A Nanobody Against a Plasmid Stabilization Protein, Followed Mutation by Mutation

The target is a plasmid stabilization protein from Flavobacteriaceae, and the sequence used here may be one domain of it. The binder is a nanobody, a single antibody domain that usually meets its target through three loops: CDR1, CDR2 and CDR3. Its residues are numbered sequentially along the chain shown.

Target sequence: MEEQSSYLVEITSKAEQYYWSLLVHLYENHSIESANKKSDEIIALAMSLNVNPQRGSLEEDLAHFNKEFRSLIYRITKRKTVKIIYLIDELTNKVYVTDFFATLMNPDRKKKRS

Starting nanobody: QVQLQESGGGSVQAGGSLTLSCAASGYTKNIYLMGWFRQAPGKENEGVAAIFVRSGATTYADSVKGRFTISRDNAKDTVYLRMNSLKPEDTAIYYCASINLDRGELGFVHYWGQGTQVTVSS

This is the structural model for those sequences.
């Protein structure tokens, strides 16, 4: 098998705004220690896309954008998850993280963000 | 390790202005974002504003948009929060926070300052 490929993971400026919103939610709803751990795990998961980003599930809800969006899922609590939504650019070996989408957020907002 | 020191807090009458500073020291080269949170007595933490170091992008809570401005001195590891048109509801302890990339590990490391009191009287 081929050796491990390495990608550059970039978080888009739009996704940065969504990440801040996620941070605010975590600190408003969890202890500082728990929010630090959760936010750290979320961004660590996003940055892990530098290796084998094809492992993420295809996002069928975003297929109408004629782009192959993928996601990884992080569980904040038993009832709340975050999808880390991204695209792979194989020509440049880059992964673009385009969203941090909480499952309790408005689905129409997810469709517009892409 | 990174240490964050807030300053510039104090008491002011409603309608007044204050500027908070947050100076980062230590391993500051890997700062990804810096931001401000606040906590009033008996209330939950509220995110106020943040600036992303690489992109320069800023974001604000709706409650402070148009009144507060976050900025960063790129030559120094210092973030400023200029607070105009202050209201009694802005009374809180303001905390600076940073998220840094940690080389050699999976993710980011979070740092918080000790807080600075802002009191807005009627």
């Amino acid at each position: 098998m081929e050796e491990q490929s390495s990608y550059l993971v970039e978080i888009t400026s739009k996704a940065e705004q969504y990440y801040w919103s996620l941070l605010v939610h975590l600190y408003e709803n969890h202890s500082i220690e728990s929010a630090n751990k959760k936010s750290d795990e979320i961004i660590a998961l996003a940055m892990s896309l530098n290796v084998n980003p094809q492992r993420g599930s295809l996002e069928e809800d975003l297929a109408h954008f004629n782009k192959e969006f993928r996601s990884l899922i992080y569980r904040i609590t038993k009832r709340k998850t975050v999808k880390i939504i991204y695209l792979i650019d194989e020509l440049t070996n880059k992964v673009y993280v385009t969203d941090f989408f909480a499952t309790l957020m408005n689905p129409d907002r997810k469709k517009k963000r892409s | 390790q990174v240490q964050l020191q807030e300053s510039g807090g104090g008491s002011v009458q409603a309608g007044g202005s204050l500027t908070l500073s947050c100076a980062a020291s230590g391993y500051t080269k890997n700062i990804y974002l810096m931001g401000w949170f606040r906590q009033a007595p008996g209330k939950e933490n509220e995110g106020v504003a943040a600036i992303f170091v690489r992109s320069g992008a800023t974001t604000y809570a709706d409650s402070v948009k148009g009144r507060f401005t976050i900025s960063r001195d790129n030559a120094k590891d210092t973030v400023y929060l200029r607070m105009n048109s202050l209201k009694p509801e802005d009374t809180a302890i303001y905390y600076c926070a940073s998220i840094n990339l940690d080389r050699g590990e999976l993710g980011f490391v979070h740092y918080w300052g000790q807080g600075t009191q802002v009191t807005v009287s009627s």

All structures and outcomes here are computed, not measured in an experiment. The starting design has no reliable modelled placement on the target, so it is unclear which of its residues touch the surface. It serves as the first lead, and each candidate is compared with the current lead.

The first candidate carries one CDR3 mutation, histidine 110 to threonine. Scored against the current lead, its predicted binding is judged equivalent, and the lead stays as it is. Threonine is smaller than histidine and lacks its ring, but neither version settles into a dependable modelled position, so contacts cannot explain the result.

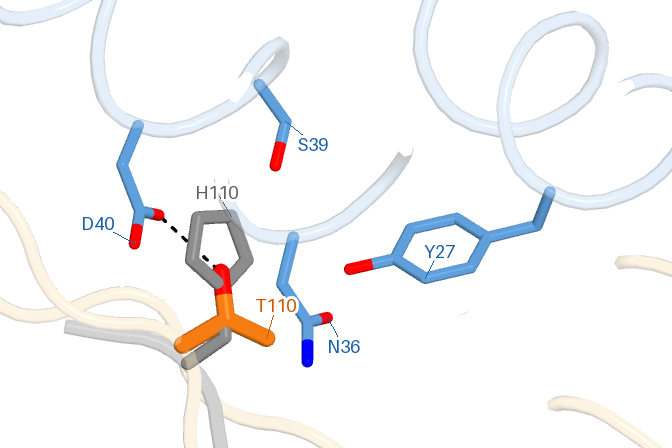
Close-up of histidine 110 to threonine, with the old side chain in gray, the new one in orange and target residues Tyr27, Asn36, Ser39 and Asp40 in blue. Only one of the repeated predictions is pictured each time, with dashes for its possible hydrogen bonds; only those that persist from model to model count as bonds in the text.

The next candidate combines leucine 33 to proline in CDR1, alanine 50 to proline in CDR2, and isoleucine 99 to arginine and leucine 106 to isoleucine in CDR3. The combination is likely a setback, and the current lead is kept. Two prolines stiffen the backbone and arginine brings a charge to a formerly greasy position, but with no trustworthy pose before or after, the cause stays open.

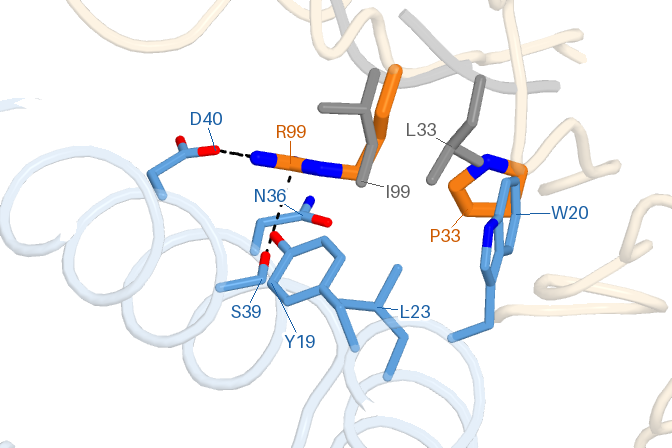
Close-up of isoleucine 99 to arginine and leucine 33 to proline, with target residues Tyr19, Trp20, Leu23, Asn36, Ser39 and Asp40.

Another candidate takes serine 55 to alanine in CDR2, with isoleucine 99 to threonine, leucine 106 to phenylalanine and phenylalanine 108 to tyrosine in CDR3. If the binder takes on these four mutations, its engagement with the target will likely be impaired, so the lead does not change. Again the model places neither version securely, and no single mutation can be blamed.

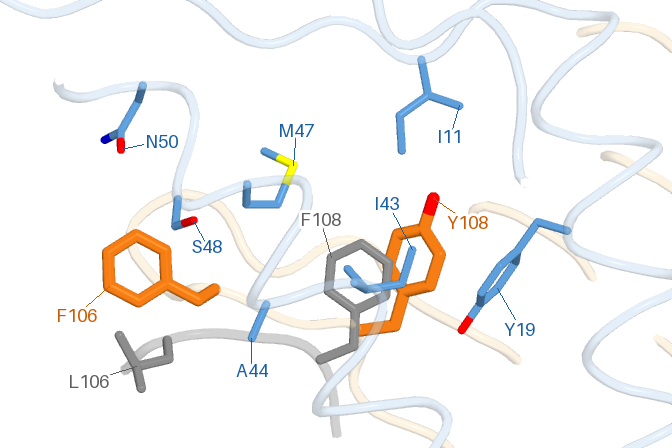
Close-up of phenylalanine 108 to tyrosine and leucine 106 to phenylalanine, with target residues Ile11, Tyr19, Ile43, Ala44, Met47, Ser48 and Asn50.

Here leucine 33 becomes glutamine and phenylalanine 108 becomes tyrosine. With both present, the binder's hold on the target is predicted to loosen, and the lead stands. Glutamine replaces an oily side chain with a polar one, while tyrosine keeps the bulky ring and adds a hydroxyl. No contacts are available to show which change matters.

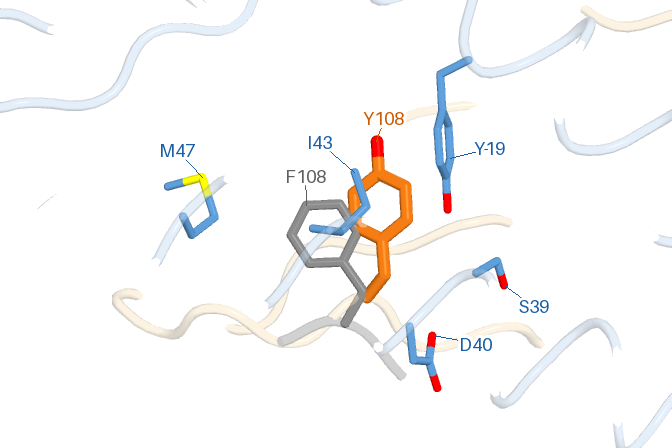
Close-up of phenylalanine 108 to tyrosine, with target residues Tyr19, Ser39, Asp40, Ile43 and Met47.

The following candidate has a single mutation, phenylalanine 108 to glycine. Its expected binding to the target is far better than that of the current lead, and it becomes the new lead. The model now places the binder, with the backbone of Gly108 hydrogen bonding to the target's Ser39 and Asp40. Glycine has no side chain beyond a hydrogen, so removing the large ring may let this part of CDR3 come close.

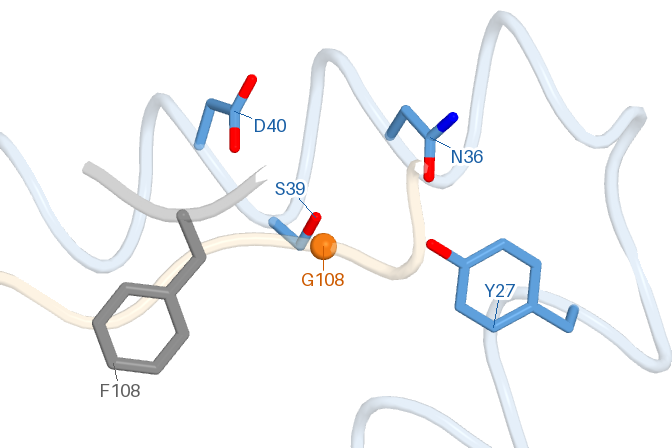
Close-up of phenylalanine 108 to glycine, the old binder laid onto the new pose, with target residues Tyr27, Asn36, Ser39 and Asp40.

With a pose to work from, the next candidate changes leucine 33 to serine, phenylalanine 52 to asparagine, leucine 106 to isoleucine and glycine 107 to threonine. The model suggests that this set leaves affinity for the target far lower than before, and the lead is retained. In the lead, Leu33 rests against the target's Trp20, Phe52 against Glu16 and Trp20, and Leu106 against Tyr19 and Ile43, while the backbone of Gly107 hydrogen bonds to Tyr19. The candidate has no dependable pose. Putting small polar side chains at positions 33 and 52 probably weakens the greasy contact with Trp20, though the four effects cannot be separated.

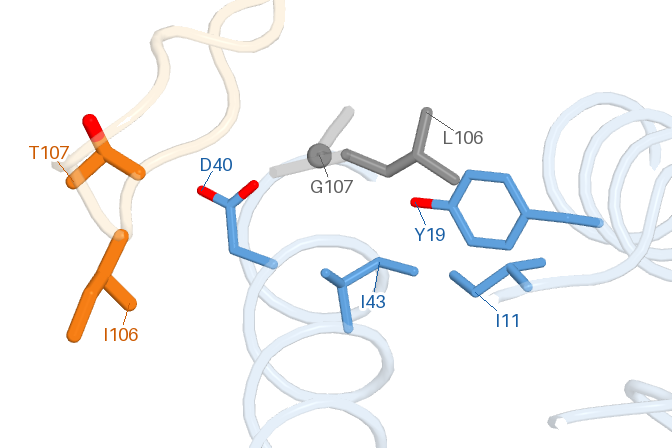
Close-up of leucine 106 to isoleucine and glycine 107 to threonine, the variant laid onto the earlier design's pose, with target residues Ile11, Tyr19, Asp40 and Ile43.

Now tyrosine 32 changes to tryptophan in CDR1, threonine 59 to isoleucine in CDR2, and glycine 107 to arginine and histidine 110 to asparagine in CDR3. Scored against the current lead, the candidate's predicted binding is judged better, and all four mutations are carried forward. Tyr32 touched only Glu16; Trp32 keeps a hydrogen bond there and also reaches Ile11, Tyr19 and Ile43. Ile59 adds contact with Gln17 to that with Trp20. Arg107 gives up a backbone bond to Tyr19 but forms a salt bridge with Asp40, a natural match of opposite charges. Asn110 exchanges His110's contacts with Asn36 and Asp40 for hydrogen bonds to Tyr27 and Ser39, and the binder's Trp112 gains one to Tyr27.

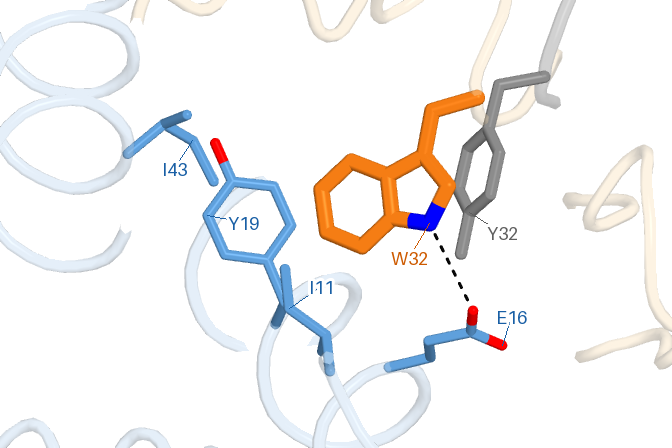
Close-up of tyrosine 32 to tryptophan, with target residues Ile11, Glu16, Tyr19 and Ile43.

This candidate makes tryptophan 32 phenylalanine, serine 55 tyrosine, isoleucine 59 phenylalanine and asparagine 110 phenylalanine. The combination is likely a large setback, and the lead remains. Tyr55 gains contact with Thr12, Ser13 and Glu16, and Phe59 still covers Gln17 and Trp20. However, Phe32 loses the hydrogen bond to Glu16 and the contact with Ile43, and Phe110 touches Tyr27 without the hydrogen bonds Asn110 made. Lost polar partners may outweigh the added ring surface.

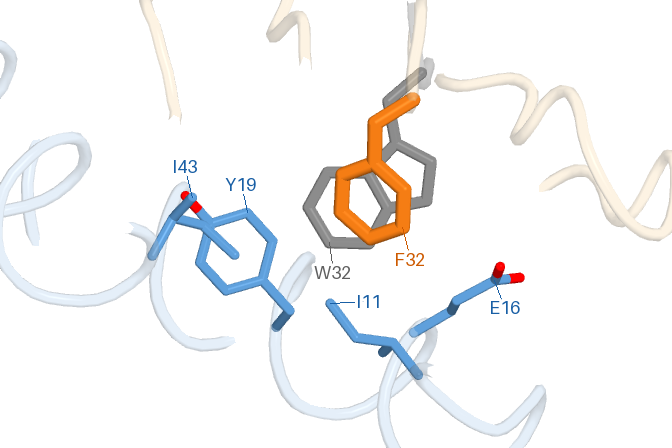
Close-up of tryptophan 32 to phenylalanine, with target residues Ile11, Glu16, Tyr19 and Ile43.

Serine 55 to threonine, leucine 101 to phenylalanine and leucine 106 to tyrosine come next. If the binder takes on all three, its engagement with the target will likely be impaired, so the lead is unchanged. Thr55 gains a hydrogen bond to Glu16, and Phe101 extends from Met47 to Ile43 and Ala44. Tyr106 trades its contact with Met47 for a hydrogen bond to Asn50. Meanwhile Trp32 loses its contacts with Glu16, which may offset the gains.

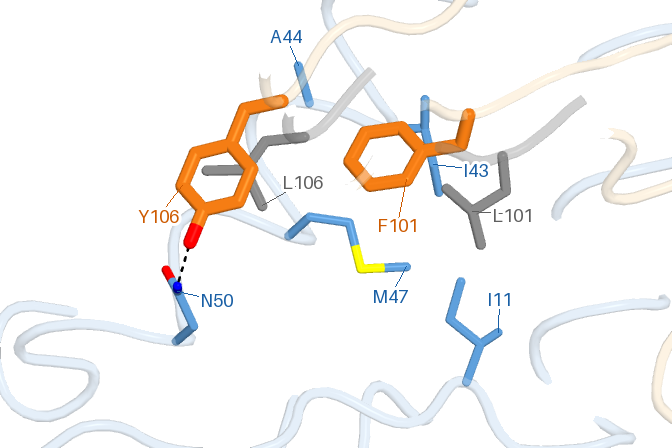
Close-up of leucine 101 to phenylalanine and leucine 106 to tyrosine, with target residues Ile11, Ile43, Ala44, Met47 and Asn50.

In the next candidate, tryptophan 32 becomes tyrosine, threonine 58 isoleucine, asparagine 100 phenylalanine and glycine 108 alanine. With these mutations, the binder's hold on the target is predicted to loosen, and the lead is kept. Tyr32 holds on to Glu16 but no longer reaches Ile11, Tyr19 or Ile43, as might be expected of a smaller ring. Ala108 touches Asp40 and Ile43 but loses the backbone hydrogen bond to Asp40. Positions 58 and 100 have no lasting contact with the target in either version.

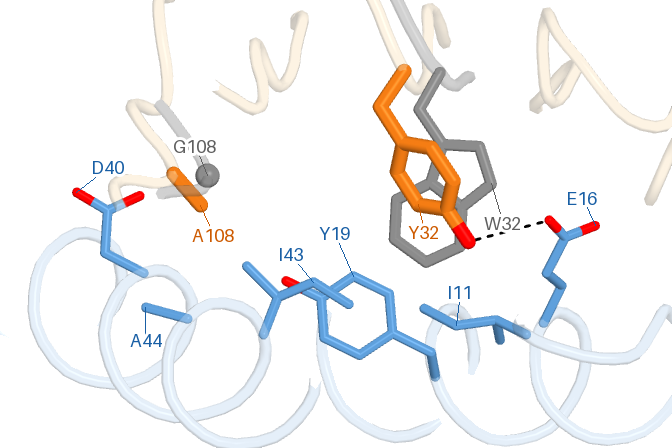
Close-up of tryptophan 32 to tyrosine and glycine 108 to alanine, with target residues Ile11, Glu16, Tyr19, Asp40, Ile43 and Ala44.

A single mutation follows, asparagine 110 to serine. Its expected binding to the target is far worse than that of the current lead, which therefore stands. Ser110 loses the hydrogen bond to Tyr27 but keeps one to Ser39, adds bonds to Asp40 and touches Asn36, and Trp112 gains a bond to Asn36. On these contacts alone the large drop is unexplained.

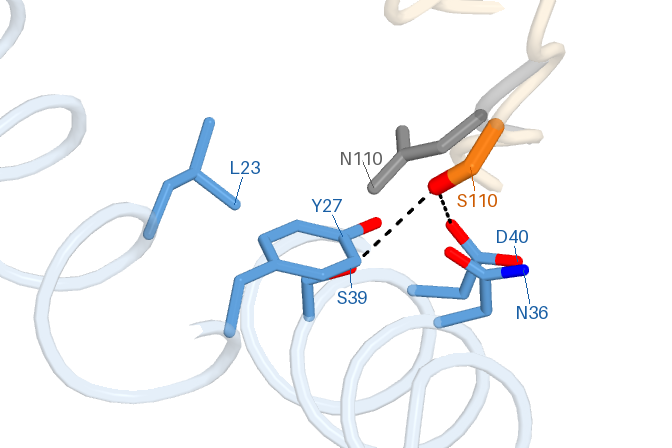
Close-up of asparagine 110 to serine, with target residues Leu23, Tyr27, Asn36, Ser39 and Asp40.

Next, isoleucine 59 returns to threonine and glutamate 105 becomes arginine. The model suggests that the pair leaves affinity for the target higher than before, and both mutations enter the new lead. Thr59 still meets Trp20 but gives up Gln17. Position 105 has no lasting contact before or after. Elsewhere, Phe52 now touches Trp20, Ile99 reaches Ile43, and Leu101 moves from Met47 to Ile43. The gain cannot be assigned to either mutation.

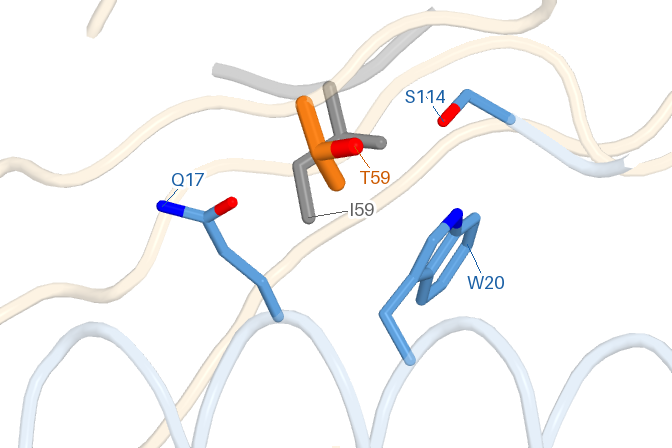
Close-up of isoleucine 59 to threonine, with target residues Gln17, Trp20 and Ser114.

Asparagine 110 to serine is now tested alone in this new lead. Scored against it, the candidate's predicted binding is judged far worse, and the lead is kept. This time Ser110 loses the hydrogen bonds to both Tyr27 and Ser39 and gains nothing lasting. Ile99 also leaves Ile43, and the salt bridge between Arg107 and Asp40 disappears. Serine's shorter side chain may not span the same gap.

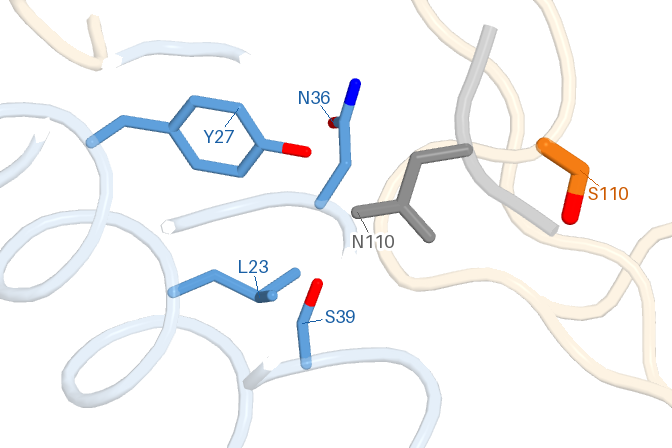
Close-up of asparagine 110 to serine, with target residues Leu23, Tyr27, Asn36 and Ser39.

The same serine then appears in company: leucine 33 to methionine, valine 109 to serine and asparagine 110 to serine. The combination is likely a wash, so the lead does not change. Met33 keeps Trp20 and adds Leu23, and Ser109 grazes Asp40. Ser110 touches Asn36 and bonds to Asp40. The binder's Asn45 gains contact with Tyr27, and Leu101 with Met47, while Ile99, Arg103 and Arg107 each lose a contact. These gains may balance the losses.

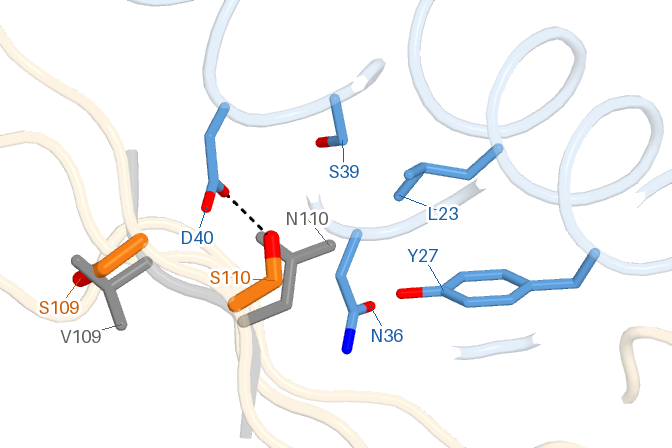
Close-up of asparagine 110 to serine and valine 109 to serine, with target residues Leu23, Tyr27, Asn36, Ser39 and Asp40.

Isoleucine 99 to valine is the only mutation in the next candidate. If the binder takes it on, its engagement with the target will likely be preserved, and the lead stays in place. Val99 meets Leu23 and Ile43 more lightly than Ile99 does. Both side chains are greasy and similar in shape, which may be why so little changes.

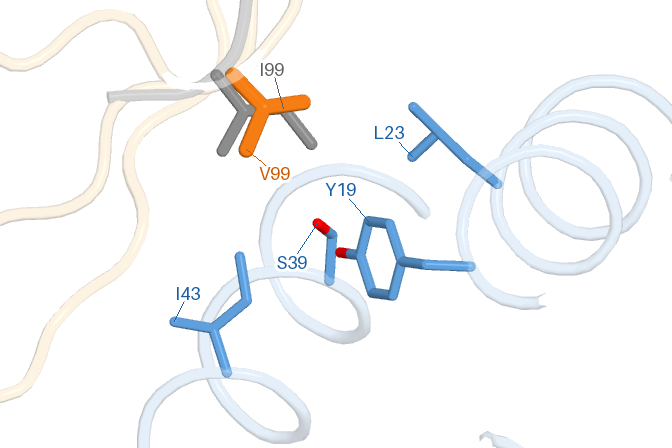
Close-up of isoleucine 99 to valine, with target residues Tyr19, Leu23, Ser39 and Ile43.

Attention returns to position 108, with glycine 108 to aspartate alone. With it present, the binder's hold on the target is predicted to loosen greatly, and the lead remains. The backbone bond to Asp40 survives, but the new negative charge sits near that of Asp40, and the two should repel. Arg107 loses its contact and salt bridge with Asp40, and Ile99 loses Ile43.

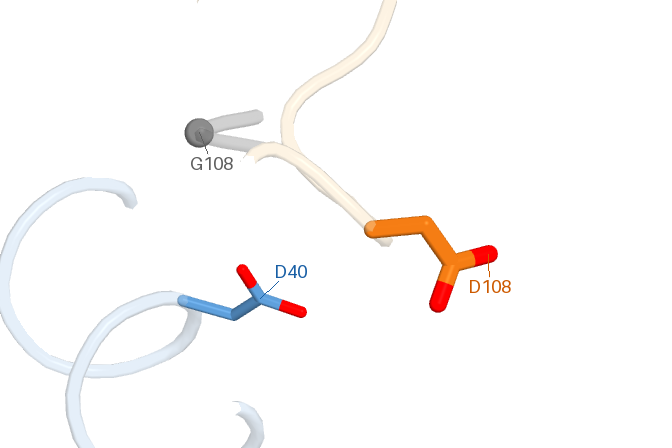
Close-up of glycine 108 to aspartate, the old binder laid onto the new pose, with target residue Asp40.

The following candidate joins glycine 35 to leucine, in CDR1, with leucine 106 to tryptophan. Its expected binding to the target is far worse than that of the current lead, which is retained. The modelled binder shifts on the surface. Trp106 has no lasting contact where Leu106 met Met47, and Leu33 and Phe37 both lose Trp20. Added bulk may force the shift, but the model does not show which mutation is responsible.

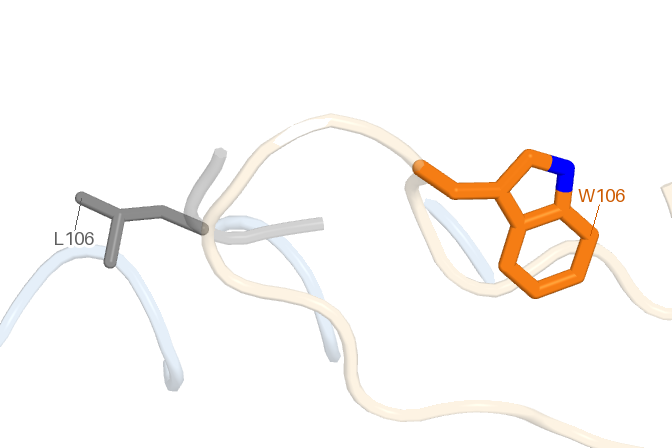
Close-up of leucine 106 to tryptophan, the old binder laid onto the new pose, with no target residue close enough to be drawn.

One more candidate combines leucine 33 to methionine, alanine 57 to serine and leucine 101 to isoleucine. The model suggests that the set leaves affinity for the target higher than before, and it becomes the lead. Met33 adds Leu23 to Trp20, Ser57 gains a hydrogen bond to Glu16, and Ile101 touches Met47 as well as Ile43. Nearby, Thr58 and Thr59 gain hydrogen bonds to Gln17 and Leu106 meets Ser48, though Ile99 loses Ile43. The wider mix of greasy and polar contacts may account for the gain, shared among three mutations.

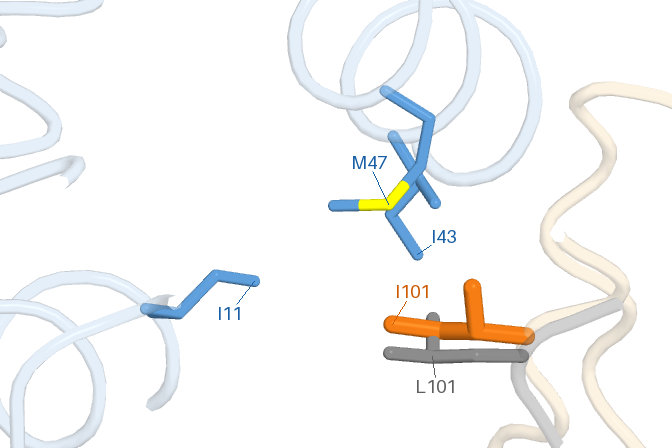
Close-up of leucine 101 to isoleucine, with target residues Ile11, Ile43 and Met47.

No candidate follows, so this lead is the best design overall, with predicted binding far better than that of the starting nanobody.

Final nanobody: QVQLQESGGGSVQAGGSLTLSCAASGYTKNIWMMGWFRQAPGKENEGVAAIFVRSGSTTYADSVKGRFTISRDNAKDTVYLRMNSLKPEDTAIYYCASINIDRGRLRGVNYWGQGTQVTVSS

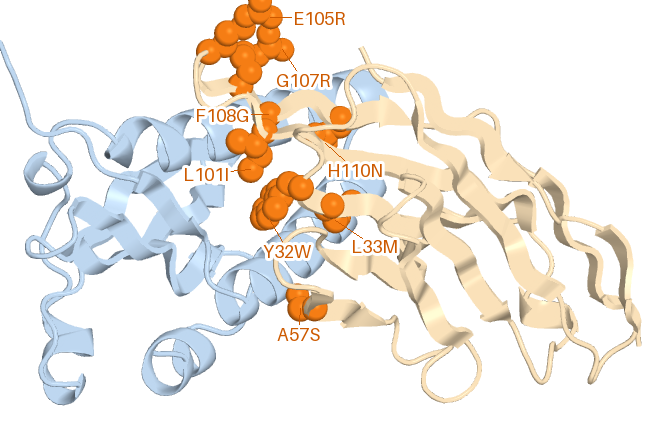
The whole final complex, with the target in pale blue, the binder in pale orange and the side chains that differ from the start as orange spheres.

What does this target want from a binder? The predictions favor a greasy patch around the target's Trp20, Leu23, Ile43 and Met47, bordered by polar contacts. In CDR1, position 32 favors tryptophan, which covers Ile11, Tyr19 and Ile43 while bonding to Glu16; tyrosine and phenylalanine appear only in weaker combinations. Position 33 suits leucine or methionine against Trp20, whereas proline, glutamine and serine occur only in sets that fare worse. The binder's Phe37 and Phe52 add further greasy contact.

In CDR2, small hydroxyl side chains suit the edge: Ser55 and Ser57 bond to Glu16, and Thr59 to Gln17. In CDR3, positions 99, 101 and 106 favor medium-sized greasy side chains, and every replacement of Leu106 tried sits in a losing combination. Arginine at 107 is well matched to the negative Asp40.

The clearest lessons come from mutations tested alone. Position 108 favors glycine: removing phenylalanine brings a large predicted gain, and adding aspartate beside Asp40 a large loss. Position 110 favors asparagine, since serine alone is much worse in two leads, though it is tolerated alongside Met33 and Ser109. The main things to avoid are bulk or negative charge at 108 and, more tentatively, polar replacements in the greasy patch.